The starting design is a 72-residue minibinder that lays a helix across the sheet of its target, the ribonuclease E inhibitor RraB from Terriglobia, and pairs a strand with that sheet's edge.

Target sequence: MANPFPSDDNGRVLLRMQENGDDLAKPRDIDFTVVFPGQSSAVAFADYFRRSGYKVSVEKTGSVPELPWDVIVVKHMIPSHNEIAEFENTLSDFASPLGGRNDGWGCFAQPTRH

Starting design: SRERRRLAERLESRRERLIRRERKRDGIIFLRAGSRVYTFELDDEPGRTYRSQDGDVDFTVDEDDRVRIRFA

The two are predicted to dock like this:
């Protein structure tokens, strides 16, 4: 079967999920990671998205050296390419003035039933 | 290497966060980091192991980019 997804990084993730038997029509919680240079920036970003109704965590991980503050925004959604890209753009728009940037996303598989 | 260690730390931190939130002991996790997707299987089955030269992170990657991580 031909690849139904765009040839970008998110398209590759969705293809990999589908190839692993994931049912991409099923909604699931997706963790979007945004990284920040300081605690105050991370907390301000997190507070905004919490007020918007999202579950958000803030942790200092140090795994991205210049941006050691991780903010994880959880969105329950169908993982369509358009929806993921749109939400990543929203996160980026709020993160950039605070010195932050997107750093990927992840989720548990929602396999088709047997 | 330093880049490999940082990558392993990013992946492990994100994986652990998902496990904590979902409270799952098995299943498959997909993680996008940079330009690659990583697949984690939680059933403890061993796979190929790549060991950091610093010895602080150990993980495996198979032919489908499935990753299993163990901190030393």
């Amino acid at each position: 079967m031909a690849n139904p997804f765009p040839s970008d990084d998110n398209g590759r993730v969705l293809l990999r999920m589908q190839e692993n038997g994931d049912d991409l029509a099923k909604p699931r919680d997706i963790d979007f990671t945004v990284v920040f240079p300081g605690q105050s920036s991370a907390v301000a970003f997190a507070d905004y998205f919490r007020r918007s109704g999202y579950k958000v965590s803030v942790e200092k991980t140090g795994s991205v050296p210049e941006l050691p503050w991780d903010v994880i925004v959880v969105k329950h959604m169908i993982p369509s390419h358009n929806e993921i890209a749109e939400f990543e753009n929203t996160l980026s728009d709020f993160a950039s003035p605070l010195g932050g940037r997107n750093d990927g996303w992840g989720c548990f598989a929602q396999p088709t039933r047997h | 290497s330093r880049e490999r260690r940082r990558l392993a730390e990013r992946l492990e931190s994100r994986r652990e966060r998902l496990i904590r939130r979902e409270r799952k002991r098995d299943g498959i996790i997909f993680l996008r980091a940079g330009s690659r997707v990583y697949t984690f299987e939680l059933d403890d089955e061993p796979g190929r192991t790549y060991r950091s030269q610093d010895g602080d992170v150990d993980f495996t990657v198979d032919e489908d980019d499935r990753v299993r991580i163990r901190f030393a």

From the binder's helix, Arg10, Arg14 and Arg21 reach the target's acidic Asp103, Asp70, Asp31 and Asp29, while Leu18 rests against target Asp31 and Gly106 to Phe108. On the binder's first strand, Ile28, Phe30 and Arg32 make backbone hydrogen bonds with target Ala109, Cys107 and Trp105. All structures and binding changes here are computed by a model, not measured. Edits always refer to binder residues.

## Round 1

Problem: What does Glu9Trp/Leu18Gln/Ile28Glu/Leu31Ala do to the starting design?

Solution: Predicted affinity falls sharply, and the model cannot place the variant reliably. Leu18 and Ile28 normally offer nonpolar surfaces to the target's Gly106 to Ala109 stretch. Polar glutamine and charged glutamate plausibly suit it poorly, though no single edit can be blamed.

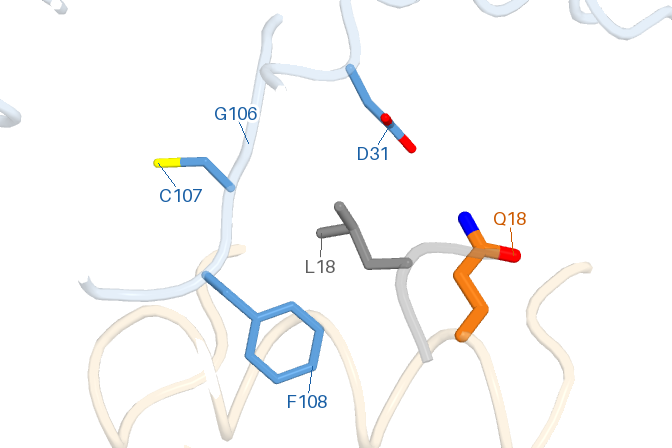
Leu18Gln, overlaid on the earlier pose near target Asp31 and Phe108, with the old side chain gray, the new one orange and target residues blue. These views use one predicted model apiece and draw its polar contacts as dashes; some don't hold up in repeat predictions, and the text doesn't count them.

## Round 2

Problem: How does Arg20Ser/Asp26Pro/Ser35Tyr/Leu42Trp fare?

Solution: It scores far below the starting design, with no dependable binding pose. Originally, Ser35 hydrogen-bonds through its backbone to target Arg12, and Leu42 touches target Phe108. Bulky rings and a rigid proline may disturb the binder's loops.

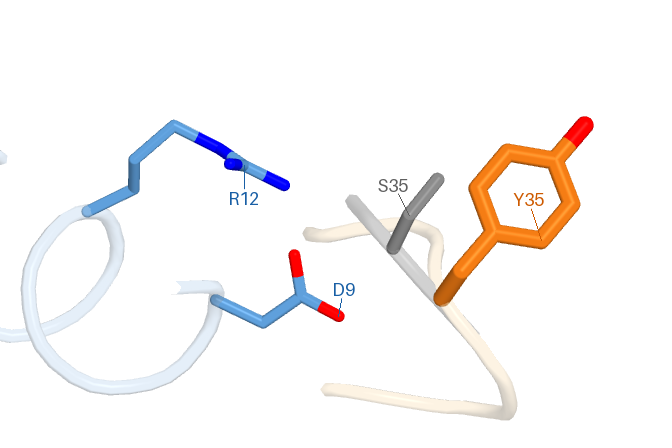
Ser35Tyr beside target Asp9 and Arg12.

## Round 3

Problem: What follows from Glu9Ala/Leu18Phe/Arg21Asp/Phe30Met?

Solution: Computed binding goes down steeply, and the pose becomes uncertain. Arg21 forms salt bridges with target Asp29 and Asp31, which would probably repel an aspartate. The binder also gives up the Phe30 ring that lies against target Met17, Asn20 and Ala109.

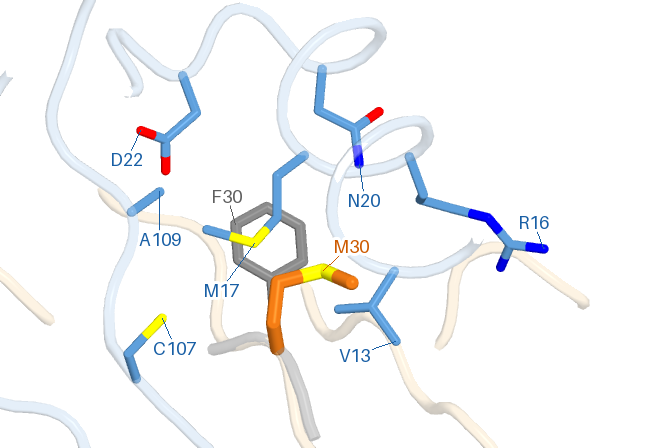
Phe30Met among target Met17, Asn20, Cys107 and Ala109.

## Round 4

Problem: Does Ser13Asn/Leu18Phe/Arg21Glu help or hurt?

Solution: The variant is much less likely to bind, by the model, which finds no convincing placement. An acid again replaces the arginine facing target Asp29 and Asp31, and phenylalanine may crowd the space Leu18 fills. These effects cannot be separated here.

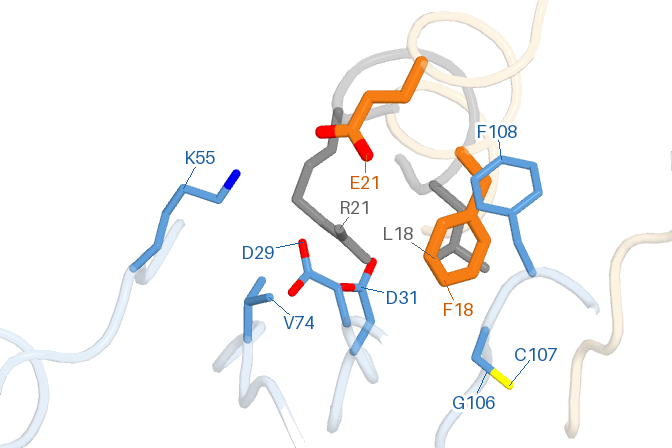
Leu18Phe and Arg21Glu near target Asp29, Asp31 and Phe108.

## Round 5

Problem: What is the effect of Arg17Ser/Thr39Val/Asp65Ala?

Solution: Predicted affinity is about unchanged, so the starting design stays. Salt bridges from Arg17 to target Glu59 and from Asp65 to target Arg16 disappear. However, Val39 now leans on that arginine and binder Asp54 pairs with its charge, which may compensate.

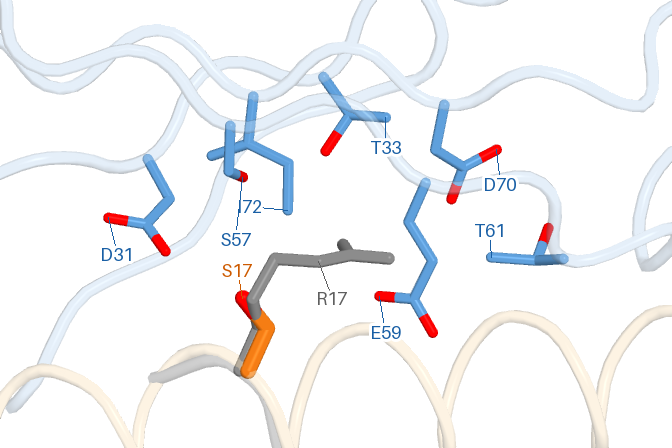
Arg17Ser with target Asp31, Glu59 and Ile72.

## Round 6

Problem: How does the model judge Arg14Ala/Leu31Met/Leu42Glu?

Solution: The set is expected to reduce affinity greatly, and yields no trustworthy pose. Alanine cannot reproduce Arg14's salt bridges with target Asp70 and Asp103, or its hydrogen bond to the Asp103 backbone. Glu42 is also probably a poorer neighbour than leucine for target Phe108.

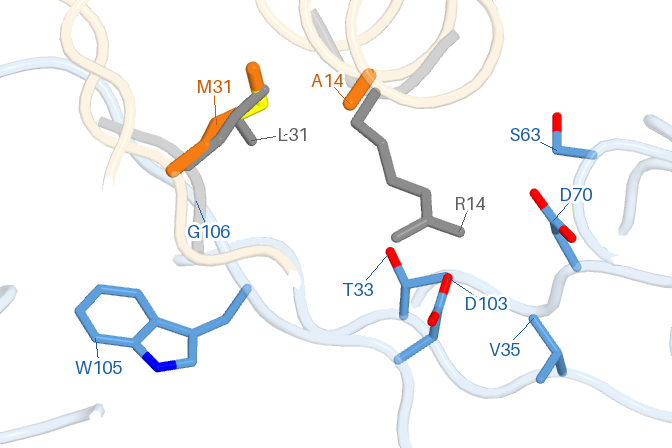
Arg14Ala and Leu31Met with target Asp70, Asp103 and Trp105.

## Round 7

Problem: Where does Ser13Arg/Phe30Tyr/Thr39Val land?

Solution: It scores about level with the starting design and is not kept. Arg13 gains a salt bridge with target Glu59. Tyr30 preserves the backbone bond to target Cys107 but no longer rests on Asn20, and binder Asp64 and Asp65 release target Arg16. Gains and losses may cancel.

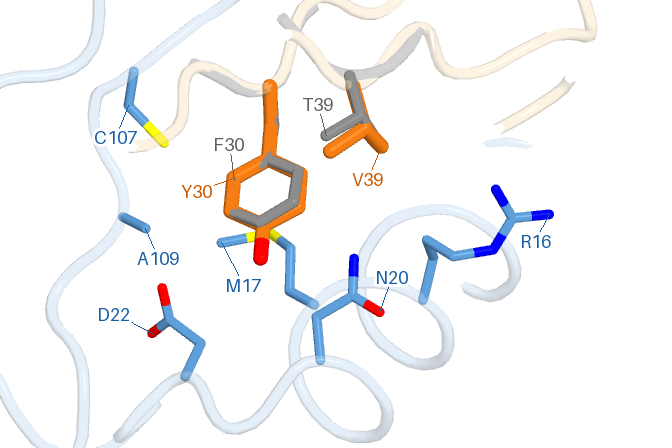
Phe30Tyr and Thr39Val near target Arg16, Met17 and Asn20.

## Round 8

Problem: What happens with Arg6Leu/Tyr38Phe?

Solution: Predicted affinity rises, making this the best design so far. Leu6 keeps the contact with target Pro65 and adds Ser63, suggesting that a compact nonpolar side chain suits this loop. Binder position 38 has no stable target contact before or after, but an indirect contribution is possible: neighbouring Thr39 gains a hydrogen bond to target Arg16.

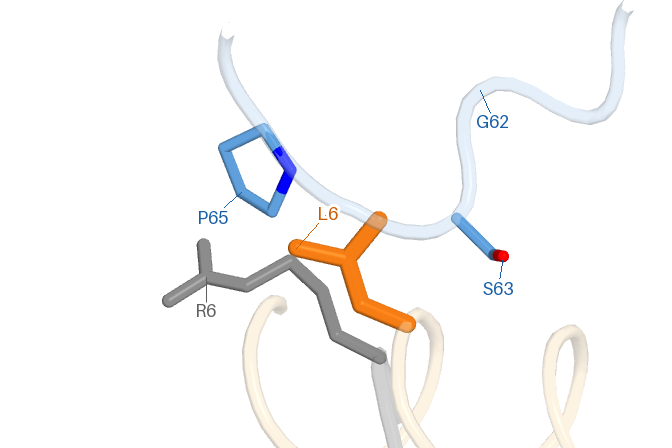
Arg6Leu beside target Gly62, Ser63 and Pro65.

## Round 9

Problem: How does Arg4Glu/Ser13Arg/Ala33Ile/Leu42Phe compare with the best design so far?

Solution: Computed binding goes up, and all four edits are carried forward. Where serine only grazes the target, Arg13 forms a salt bridge with its Glu59 and lies against its Thr61. Phe42 retains leucine's contact with target Phe108, now between aromatic rings. Glu4 and Ile33 make no lasting contacts. Since Ser13Arg also appears in the neutral round 7, it cannot simply take the credit.

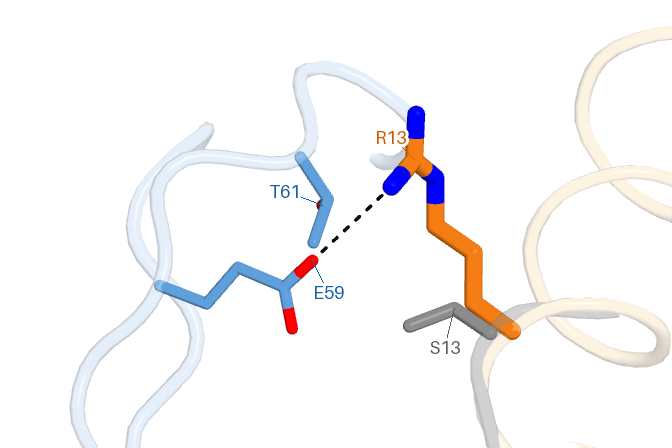
Ser13Arg with target Glu59 and Thr61.

## Round 10

Problem: What does Arg14Glu/Lys24Glu/Phe30Tyr/Gln53Tyr do?

Solution: It scores below the best design so far. Glu14 hydrogen-bonds to target Thr33 but forfeits the salt bridges with Asp70 and Asp103, and binder Glu24 loses lysine's contact with target Phe108. Tyr30 adds a hydrogen bond to target Asn20 and Tyr53 reaches target Arg12, apparently too little to make up the difference.

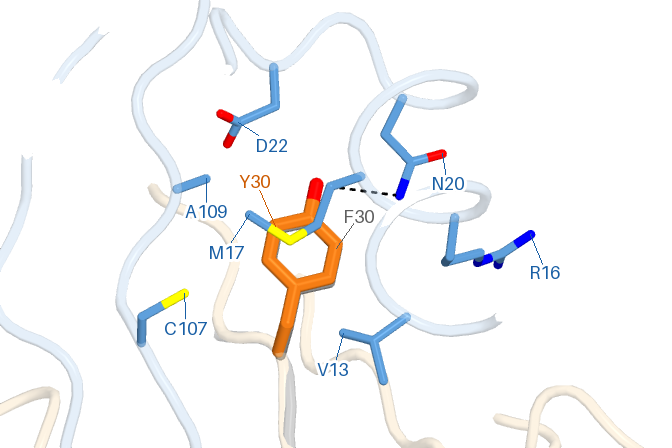
Phe30Tyr among target Arg16, Met17, Asn20 and Ala109.

## Round 11

Problem: Does Arg15Met/Arg17Ala/Thr39Val help or hurt?

Solution: The set is expected to enhance affinity and joins the best design so far. Val39 trades threonine's hydrogen bond with target Arg16 for packing against it, and binder Gln53 gains a hydrogen bond to target Asn20. Ala17 gives up polar links to target Ser57 and Glu59, while Met15 stays out of contact. The contacts do not readily explain the gain, especially as Thr39Val also occurs in two neutral rounds.

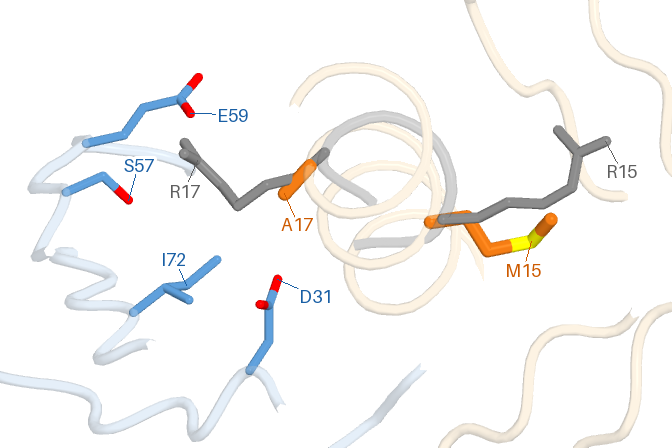
Arg17Ala and Arg15Met with target Ser57, Glu59 and Ile72.

## Round 12

Problem: What comes of Leu11Ile/Ala72Val?

Solution: Computed binding holds roughly steady, and the edits are not adopted. Neither position engages the target consistently, before or after, and both swaps preserve nonpolar character.

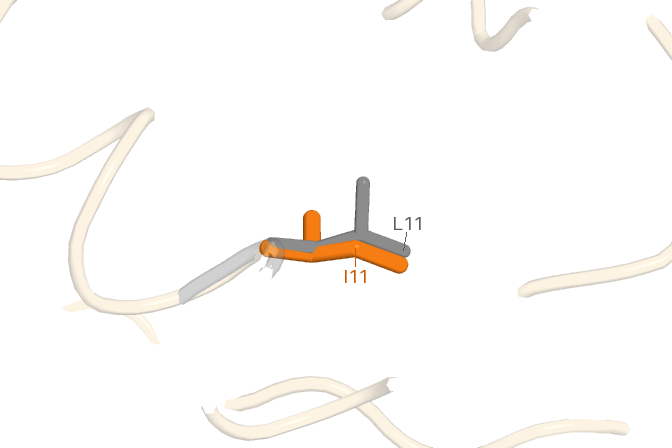
Leu11Ile, with no target residue near enough to draw.

## Round 13

Problem: How does Arg13Leu/Leu18Val/Ile19Val/Arg21Tyr fare?

Solution: By the model, this variant is far less likely to bind, and its placement is unresolved. Tyrosine lacks the charge that pairs Arg21 with target Asp29 and Asp31. Valine may underfill Leu18's site, and consecutive valines could weaken the binder's helix.

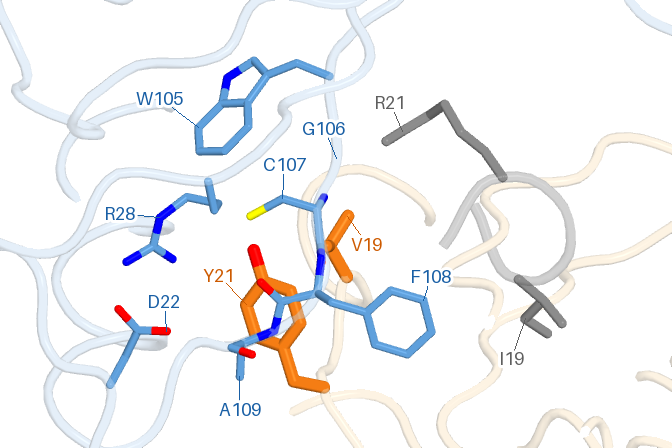
Arg21Tyr and Ile19Val, overlaid on the earlier pose, with target Trp105 through Ala109.

## Round 14

Problem: What is the effect of Arg14Tyr/Ile28Trp/Phe42Tyr?

Solution: Predicted affinity falls a long way. Tyr14 still touches target Thr33 and hydrogen-bonds to Asp103, but the salt bridges are gone. Trp28 keeps the backbone bond to target Ala109 while losing isoleucine's packing against it and Asn20. Tyr42 stays on target Phe108. Every set replacing Arg14 has fared worse, suggesting that its positive charge matters.

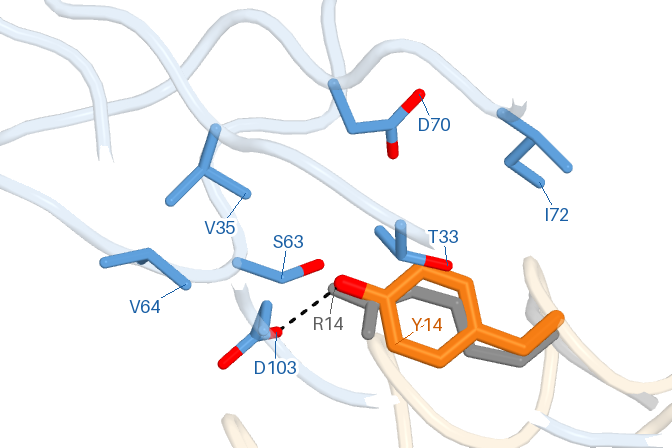
Arg14Tyr near target Thr33, Asp70 and Asp103.

## Round 15

Problem: Where does Arg10Thr/Arg21Tyr land?

Solution: It scores far below the best design so far, without a reliable pose. Arg10 normally pairs with target Asp103 and lies along Ser63 and Val64. Removing its charge together with that of binder Arg21 probably loosens the helix at both ends of the target's acidic patch.

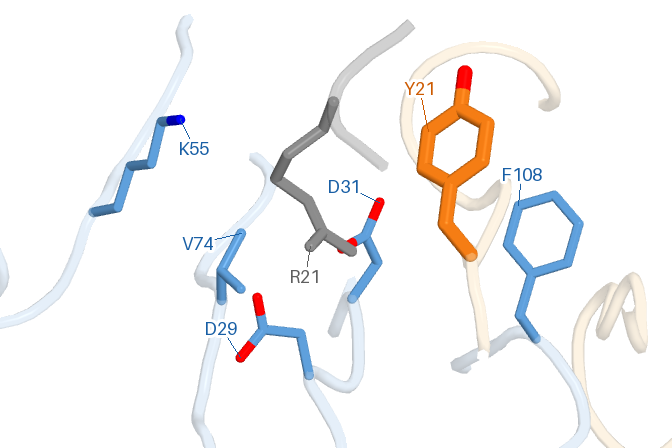
Arg21Tyr, overlaid on the earlier pose, near target Asp29, Asp31 and Val74.

## Round 16

Problem: What happens with Arg21Val/Ile28Val/Arg32Lys?

Solution: Computed binding goes down sharply. Val21 touches target Lys55 instead of pairing with Asp29 and Asp31. Binder Val28 and Lys32 keep their backbone bonds, but the former loses packing on target Asn20 and Ala109, and the latter loses the salt bridge to target Glu88 and hydrogen bond to Asn10. Strand pairing alone appears insufficient.

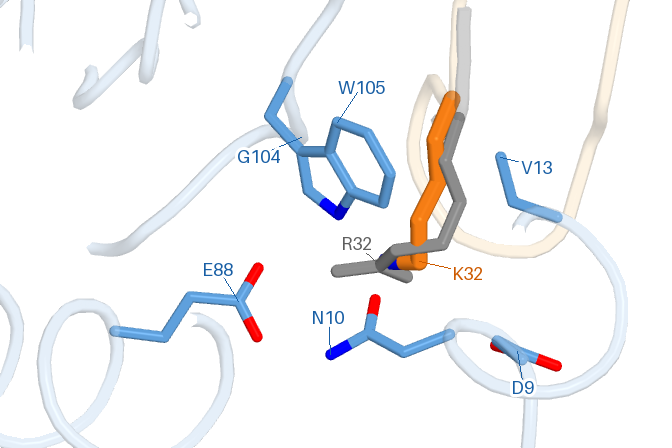
Arg32Lys among target Asp9, Asn10, Glu88 and Trp105.

## What the target wants

The best design overall comes from round 11 and scores far above the start in predicted binding. It carries Arg4Glu/Arg6Leu/Ser13Arg/Arg15Met/Arg17Ala/Ala33Ile/Tyr38Phe/Thr39Val/Leu42Phe.

Final design: SREERLLAERLERRMEALIRRERKRDGIIFLRIGSRVFVFEFDDEPGRTYRSQDGDVDFTVDEDDRVRIRFA

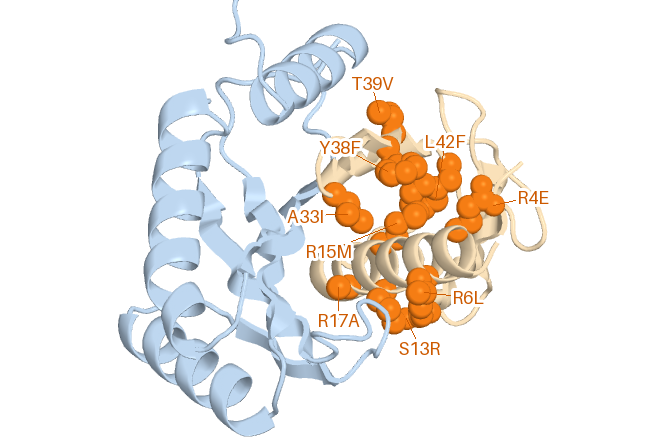
The final complex, with the target pale blue, the binder pale orange and side chains that differ from the start as orange spheres.

Because every round combines edits, preferences at single positions are inferences. The predictions favor arginines at binder positions 10, 14 and 21, facing the target's aspartates, with the strongest evidence for 14 and 21. Between those two, they favor leucine at 18. Along the paired strand, they favor keeping Ile28 against target Ala109, an aromatic ring at 30 against target Met17, and Arg32 reaching target Glu88.

Around this core, the favored design uses nonpolar side chains: Leu6 by target Pro65, Val39 by target Arg16 and Phe42 by target Phe108. Not every salt bridge is needed, as Arg17's is dispensable and Arg13's is absent from the final interface. The predictions argue against acidic or neutral replacements for Arg14 and Arg21, against changing the size or polarity of Leu18, and against sacrificing the strand's side-chain contacts even when its backbone pairing survives.